# Design review: a minibinder against an Asgard thioredoxin-like domain

A site built largely from loops poses a mixed chemical problem. A binder has to cover nonpolar side chains while also satisfying the backbone amides, carbonyls and polar side chains that it takes away from water. That was the task on this thioredoxin-like fold domain-containing protein from the Asgard group, and the binder was a 68-residue miniprotein. All structures and binding changes described here were computed, not measured.

Target sequence: MSLEVDDNIKRQVKEIFQHMENKVIAKLFVDKDRCLTCAQTKELLELLAELAPENMIIIEEFNREDNPPEAEKYNIERYPTIILHGEKEHKVIFSGIPSGYEFGTIVEDILDISARKVTLKQENIEKIAKIDKPMKIQVFVTPTCPYCPAAVRMAHKLAMANPNITGEMIEATEFPELSQKFYVMGVPKTVIDEGTIQFEGAFPEDNFVEKVLEAYKKA

Starting binder: NFSENFRKAAELLKEIVLHYYENPGIEISFRLFHQFLAYKYGGDDEDFKRRLLILVKKYERIYYKLKQ

Predicted structure:
């Protein structure tokens, strides 16, 4: 189905994007054979790039069939996948289409990456800076979940603040086997390091960081 | 046994829906929940999946009506 974004929302995003200071790179990984939402995800990224000033959002597309080295570099396990970068590499990841309420998530991520700044309490930035091992934070969502953006944004902010942290939004209905593995029935559901820590709901910043530190100590 | 497994699925459906109704800030995905229950109790039985979906949709309507 074609992506549809309200004209009023497009105007708001275009206005906000006028303040972008630095380029954002969106690496898009698609599978032309087995991906229901890849075309719509590409369309969404193209819309965002169109709404931004010229050359401020750069889309780099990689097709699984071509065996791109980037797919191995980033260990791409599912399609579609979007990875957002700025000048510095970040592990800010969307698995599945960031539509519905998650459209706001990707817009805010782009703004943070462009500004090279994340809104986190200084105390929490300092706490998570001590994480010196790879850590994967996966947040399962659906597009109709109004609580989900807050949880995804937390995972993504932490990934922006620490290169050892991967923050991955997972659109749960696109990946039913993965969702069943972690018994995802309510969203948002956060799974850290393959289940070392799991919790449901959108936790405030301090509580979210506490869970991340708990997972780090158990690793 | 179809009947026993369907009863277990229906009981778990009721318990889980009530749990999420009582715990705001989390949204149940009735689609994922149907898939989970069908897998856990119905295996590959398409008639089980179809009949379970009817029940799941009843709870979904009740759930959102009560949330209004």
């Amino acid at each position: 189905m074609s992506l549809e974004v309200d004209d009023n929302i497009k105007r708001q995003v275009k206005e906000i994007f006028q303040h972008m200071e630095n380029k954002v790179i969106a690496k898009l990984f698609v599978d032309k054979d087995r991906c229901l939402t890849c075309a719509q995800t590409k369309e969404l990224l193209e819309l965002l790039a169109e709404l931004a000033p010229e050359n401020m959002i750069i889309i780099e597309e990689f097709n699984r069939e071509d065996n791109p080295p980037e797919a191995e570099k980033y260990n791409i396990e599912r399609y579609p996948t979007i990875i957002l970068h700025g000048e510095k590499e970040h592990k800010v990841i969307f698995s599945g289409i960031p539509s519905g309420y998650e459209f706001g998530t990707i817009v805010e991520d782009i703004l943070d990456i462009s500004a090279r700044k994340v809104t986190l309490k200084q105390e929490n930035i300092e706490k998570i800076a001590k994480i010196d091992k790879p850590m994967k934070i996966q947040v399962f969502v659906t597009p109709t979940c109004p609580y989900c953006p807050a949880a995804v944004r937390m995972a993504h902010k932490l990934a922006m603040a620490n290169p050892n942290i991967t923050g991955e939004m997972i659109e749960a209905t696109e990946f039913p086997e993965l969702s069943q593995k972690f018994y995802v029935m309510g969203v948002p559901k956060t799974v850290i390091d393959e289940g070392t820590i799991q919790f449901e709901g959108a936790f405030p910043e301090d509580n979210f960081v506490e869970k991340v530190l708990e997972a780090y100590k158990k690793a | 046994n179809f009947s026993e497994n369907f009863r277990k699925a229906a009981e778990l459906l009721k318990e889980i829906v009530l749990h999420y109704y009582e715990n705001p800030g989390i949204e149940i995905s009735f689609r994922l929940f149907h898939q989970f229950l069908a897998y856990k109790y119905g295996g590959d039985d398409e008639d089980f999946k179809r009949r379970l979906l009817i029940l799941v949709k009843k709870y979904e309507r009740i759930y959102y009506k009560l949330k209004q």

Each mutant was made from the incumbent, the best design up to that point, and compared with it. Edits always refer to binder residues.

## The binder loop and its flanking helices

The first mutant combined I26L and E27R, which in the prediction appeared to compromise binding. Both positions lay in the loop between binder helices 1 and 2. One edit moved a branch point in a nonpolar side chain, and the other reversed a charge. Neither the start nor the mutant could be placed reliably on the target, so contacts offered no explanation, and the start remained the incumbent.

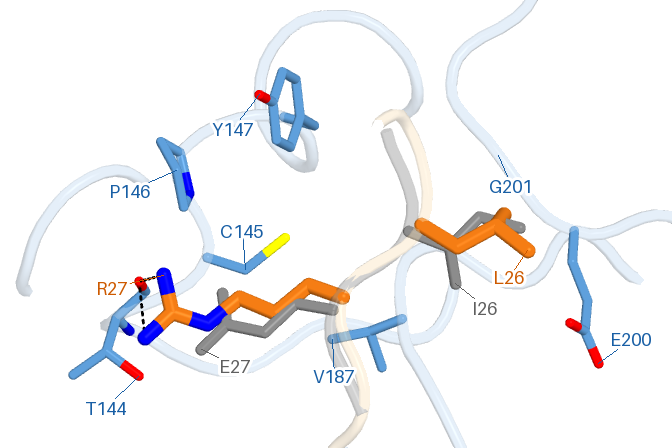
I26L and E27R are shown with target C145, Y147, V187 and E200, with old side chains in gray, new ones in orange and target residues in blue. Only one of the repeated predictions is pictured each time, with dashes for its possible hydrogen bonds; the description keeps to bonds found in a majority of the models.

S29P with L32E seemed to hurt predicted binding. Proline removed a backbone NH from the loop, and glutamate put a charge in place of a nonpolar side chain on helix 2. Either could have been costly, but the binding geometry was uncertain before and after. Both edits were dropped.

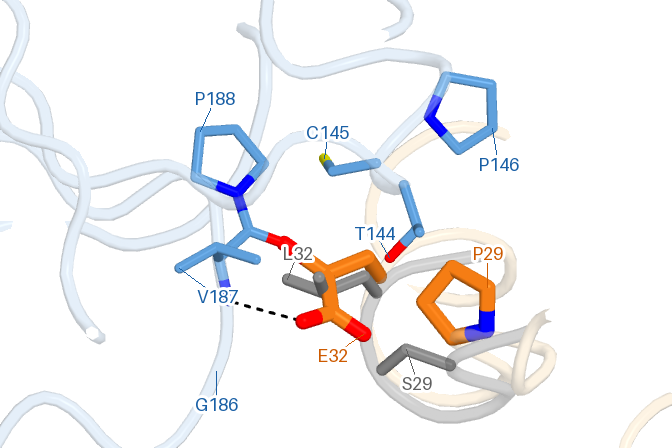
S29P and L32E are shown with target C145, G186 and V187, the old binder laid onto the new pose.

Carrying I26V, the binder was expected to attach about as firmly as the incumbent. Valine kept the loop residue's beta branching while shedding one carbon. There was still no dependable pose, so the tie said little about the space available there, and I26 stayed.

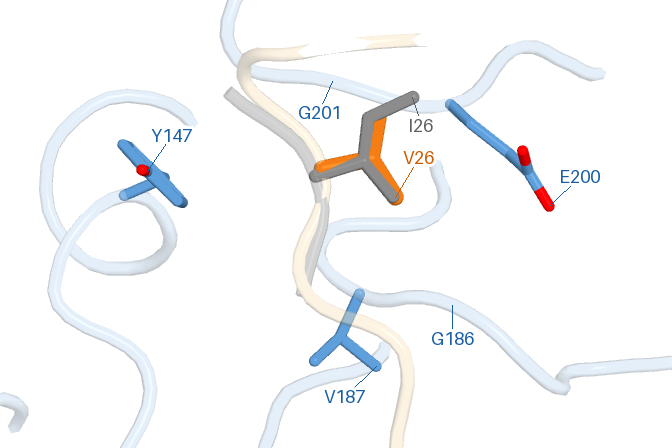
I26V is shown with target G186, V187 and E200.

The computed verdict on S3R with Q35R was probably no real difference in affinity. An extra arginine on each of helices 1 and 2 made the binder more positive without settling it on the target. Neither was kept.

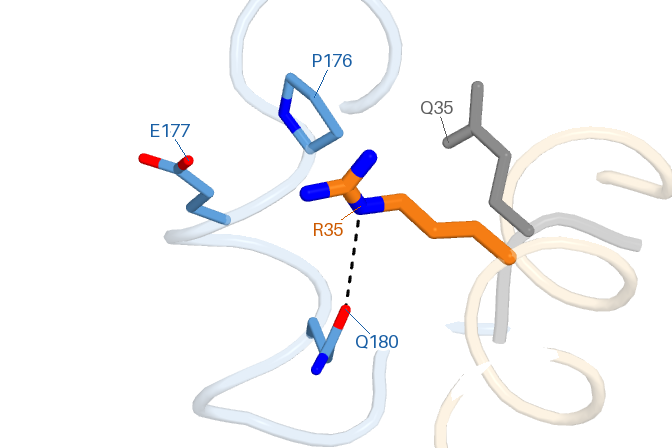
Q35R is shown with target P176, E177 and Q180.

I28P appeared to boost binding in the model. The binder now took a well-defined position, with P28 just brushing target M185 and G186. So light a contact seemed unlikely to account for the gain. More plausibly, the proline ring restricted the loop to a shape that presented its neighbors to the target. This mutant became the incumbent.

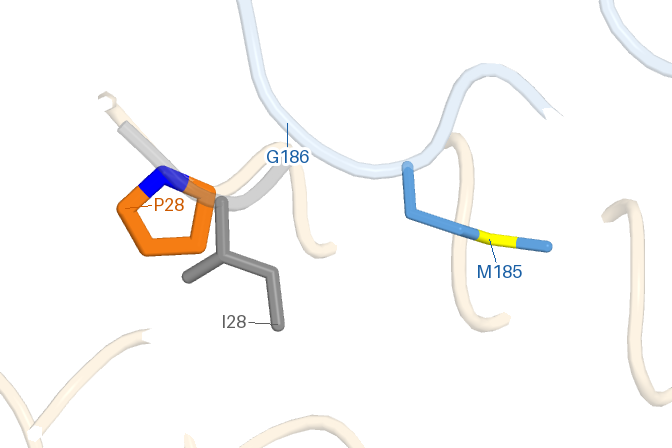
I28P is shown with target M185 and G186.

## Contacts around target G186 and T173

P28T with R31T seemed to hurt modelled binding badly. In the incumbent, P28 had grazed target M185 and G186 while R31, on helix 2, rested against target T173. The mutant had no reliable placement at all. That agreed with the idea that proline organized the loop, although the shorter side chain at position 31 may have contributed. The incumbent stood.

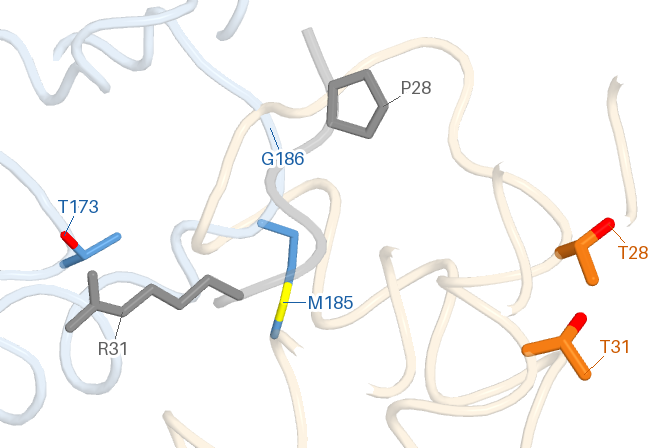
P28T and R31T are shown with target T173, M185 and G186, the mutant laid onto the earlier design's pose.

With Y20Q and G25I, the binder was predicted to attach far less firmly. Y20, on helix 1, had lain against target M185, G186 and E200, hydrogen bonding to both E200 and the G186 backbone. G25, in the loop, had lightly touched target Y147 and G201. The mutant lost its defined pose and was discarded. Glutamine probably could not match tyrosine's reach and flat surface, and isoleucine may have strained a turn suited to glycine, but the two effects were not separated.

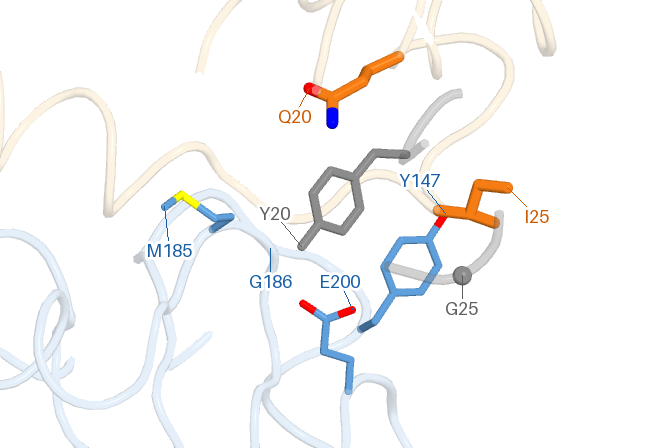
Y20Q and G25I are shown with target Y147, M185, G186 and E200, the mutant laid onto the earlier design's pose.

For R31I with Y39K, the prediction read as a probable large gain in affinity. Both sat on helix 2. I31 kept the contact with target T173, while K39 replaced tyrosine's packing against target Q180 with a hydrogen bond. A compact nonpolar side chain may have suited threonine's methyl group better than a flexible, charged one, and lysine offered a donor to the glutamine amide. Neither edit could be credited alone, and both were carried forward.

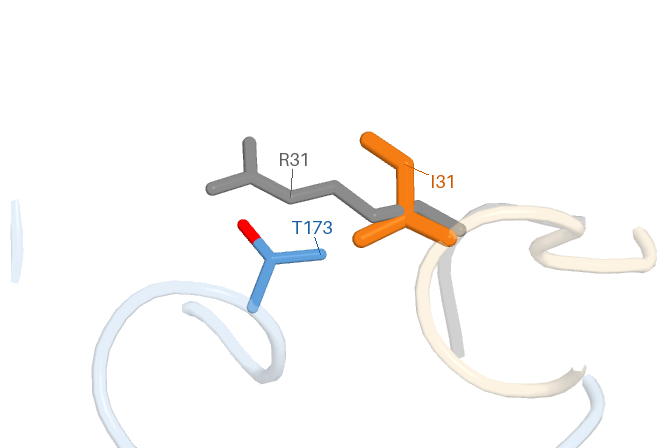
R31I is shown with target T173.

## Contacts around target C145 and M185

Together, E27H, F33I and Q35N appeared to improve computed binding. In the loop, H27 retained glutamate's contact with target C145 and its main-chain hydrogen bond to target V187, and it also reached target P146. On helix 2, I33 stayed against target M185, while N35 skimmed target P176 and Q180 but no longer T173. Binder I16 now met M185 as well, perhaps because removing the phenyl ring let helix 1 approach. All three edits entered the incumbent.

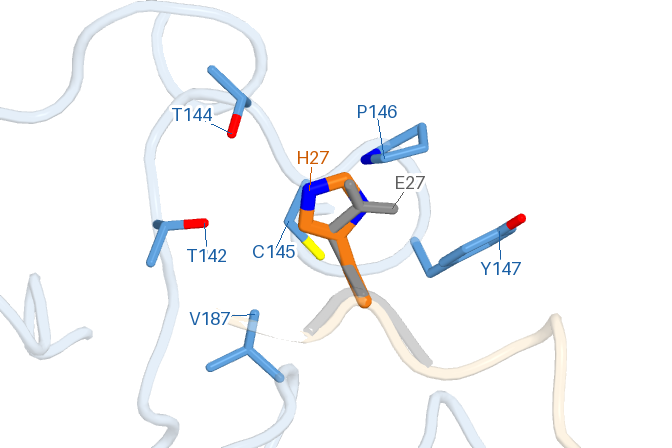
E27H is shown with target C145, P146 and V187.

H27E, a single reversion, seemed to help predicted binding further. Glutamate lay against target C145 and Y147, where histidine had met C145 and P146, and the backbone bond to target V187 persisted. The Y147 contact may have been the more useful one. The result also implied that the preceding gain had come from the helix 2 edits, in spite of histidine. E27 was kept, along with I33 and N35.

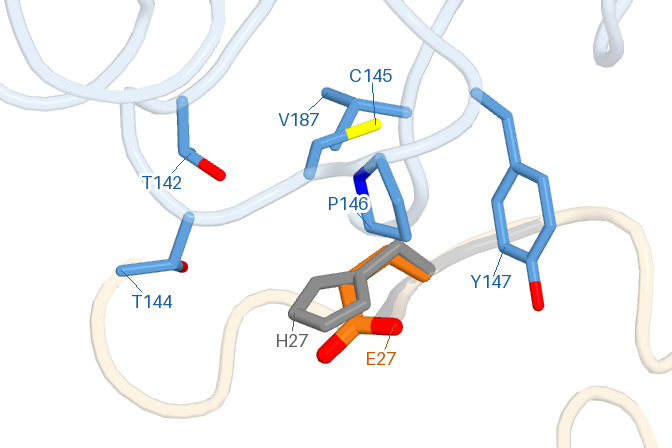
H27E is shown with target C145, P146, Y147 and V187.

Bearing N1Q, E27H and I33M, the binder was expected to hold the target much less firmly. Position 1 made no lasting contact in either form. H27 met target C145, P146 and V187 and kept its backbone bond, but gave up target Y147, while M33 remained on target M185. Elsewhere, binder H19 gained a hydrogen bond to target E200, and I31 came off target T173. Histidine had already compared poorly with glutamate, and the longer methionine may have added to the cost by shifting helix 2. None of the edits was retained.

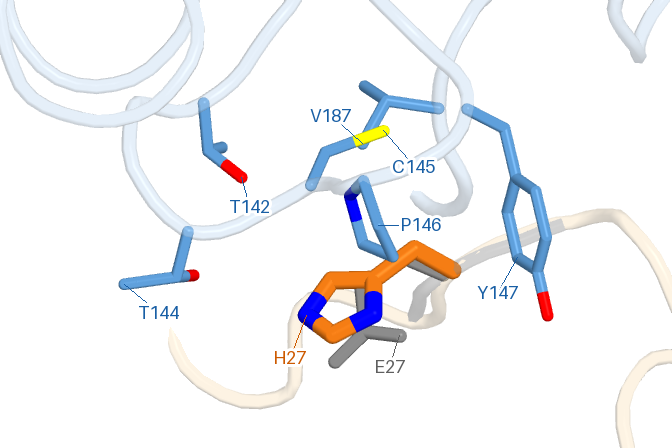
E27H is shown with target C145, P146, Y147 and V187.

## The helix 2 face and the adjoining loop

The computed reading of E27S, L32R and K39Y was probably a large loss in affinity. L32 had nestled among target A172, T173 and V184, E27 had covered target C145 and Y147, and K39 by then only grazed target Q180. The mutant could not be placed with confidence and was set aside. Arginine in a mostly nonpolar patch was a likely cause, consistent with the earlier mutant containing L32E, although neither charge was tested alone.

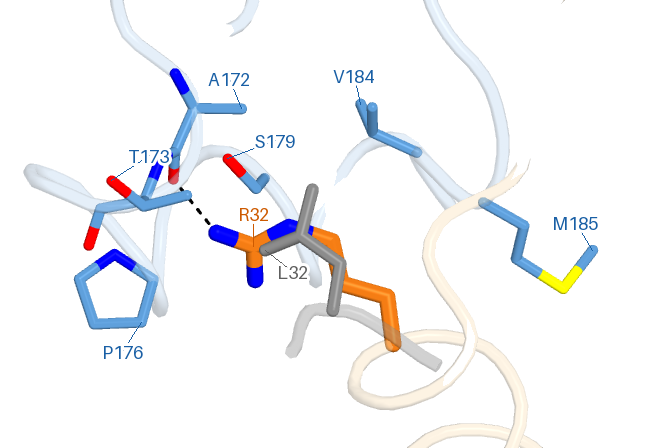
L32R is shown with target A172, T173 and V184.

G25H, I26H and E27W appeared to compromise modelled binding severely. H25 lost glycine's light contacts with target Y147, P188 and G201. I26 had spanned target G186, V187 and E200, whereas H26 engaged only E200, albeit with a hydrogen bond. W27 kept the backbone bond and spread over target C145, P146, Y147 and V187. Binder K39 gained packing on target Q180, but Y20 left target M185 and I31 left target T173. Three rings in a row may have pushed the flanking helices out of position, and the incumbent was unchanged.

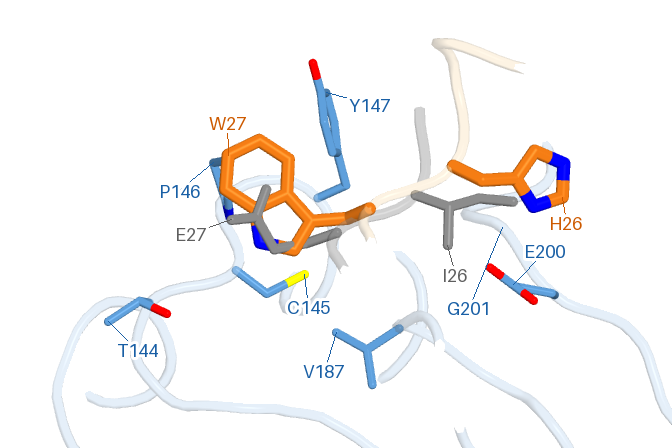
I26H and E27W are shown with target C145, Y147, V187 and E200.

N1Q with N35Q seemed not to matter for predicted binding. Position 1 again had no stable contact, and either amide at position 35 only skimmed target P176 and Q180. The incumbent stayed. The tie pointed indirectly to F33I, more than Q35N, as the source of the earlier gain that included both.

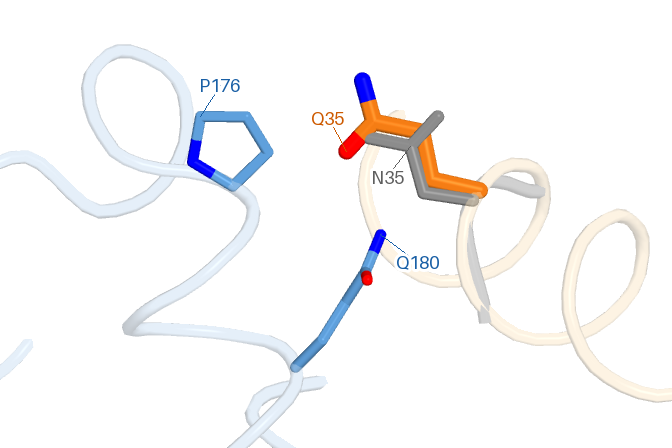
N35Q is shown with target P176 and Q180.

Carrying S3A, E27P and K39G, the binder was predicted to attach far more weakly. Position 3 stayed off the interface, and G39, like lysine, made only slight contact with target Q180. P27 lost the packing on target C145 and Y147 and the backbone bond to target V187, merely brushing that residue and G186. Binder L32 gained contact with target T142 and F36 with target Q180, while I31 lost target T173. Proline has no amide hydrogen to donate, which plausibly made it unsuitable here even though it had helped one position along. These edits were dropped.

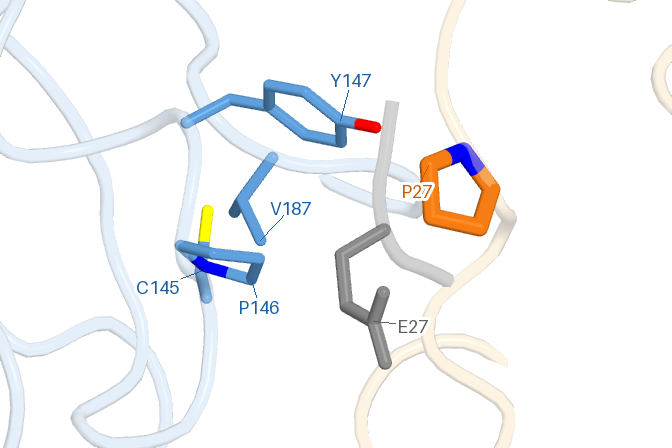
E27P is shown with target C145, P146, Y147 and V187.

## The assembled interface

The best design overall was the incumbent left by H27E. It differed from the start by I28P, R31I, F33I, Q35N and Y39K, ranked far above it in predicted binding, and had a confidently modelled interface.

Final binder: NFSENFRKAAELLKEIVLHYYENPGIEPSFILIHNFLAKKYGGDDEDFKRRLLILVKKYERIYYKLKQ

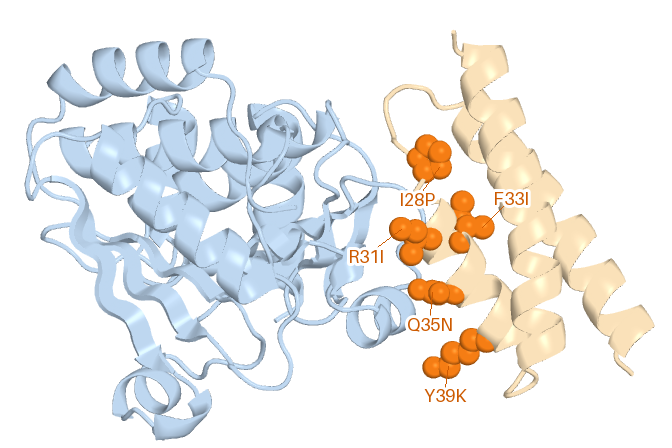
The whole final complex is shown with the target in pale blue, the binder in pale orange and the side chains that differ from the start as orange spheres.

## What the target asks of a binder

The predictions favored a binder loop that paired with the target's backbone, E27 with target V187 and S29 with target M185. Proline at position 28 probably held that shape. Around it, the preferred loop had glycine at 25, isoleucine at 26 and glutamate at 27, which outranked histidine in a direct comparison.

They also favored nonpolar cover for target M185, supplied by binder I16, Y20, I33 and F36, with the tyrosine adding hydrogen bonds to target G186 and E200. Branched aliphatic residues suited the neighboring patch, I31 on target T173 and L32 on target A172, T173 and V184. Position 35 accepted either amide, and K39 was peripheral in the final model.

The changes to avoid, though each was seen only alongside other edits, were proline at 27 or 29, charge at 32, bulky rings across 25 to 27, and removal of Y20 or P28. Extra contacts were a poor guide by themselves: every mutant that kept a defined pose but lost I31's contact with target T173 ranked far lower, whatever it gained elsewhere.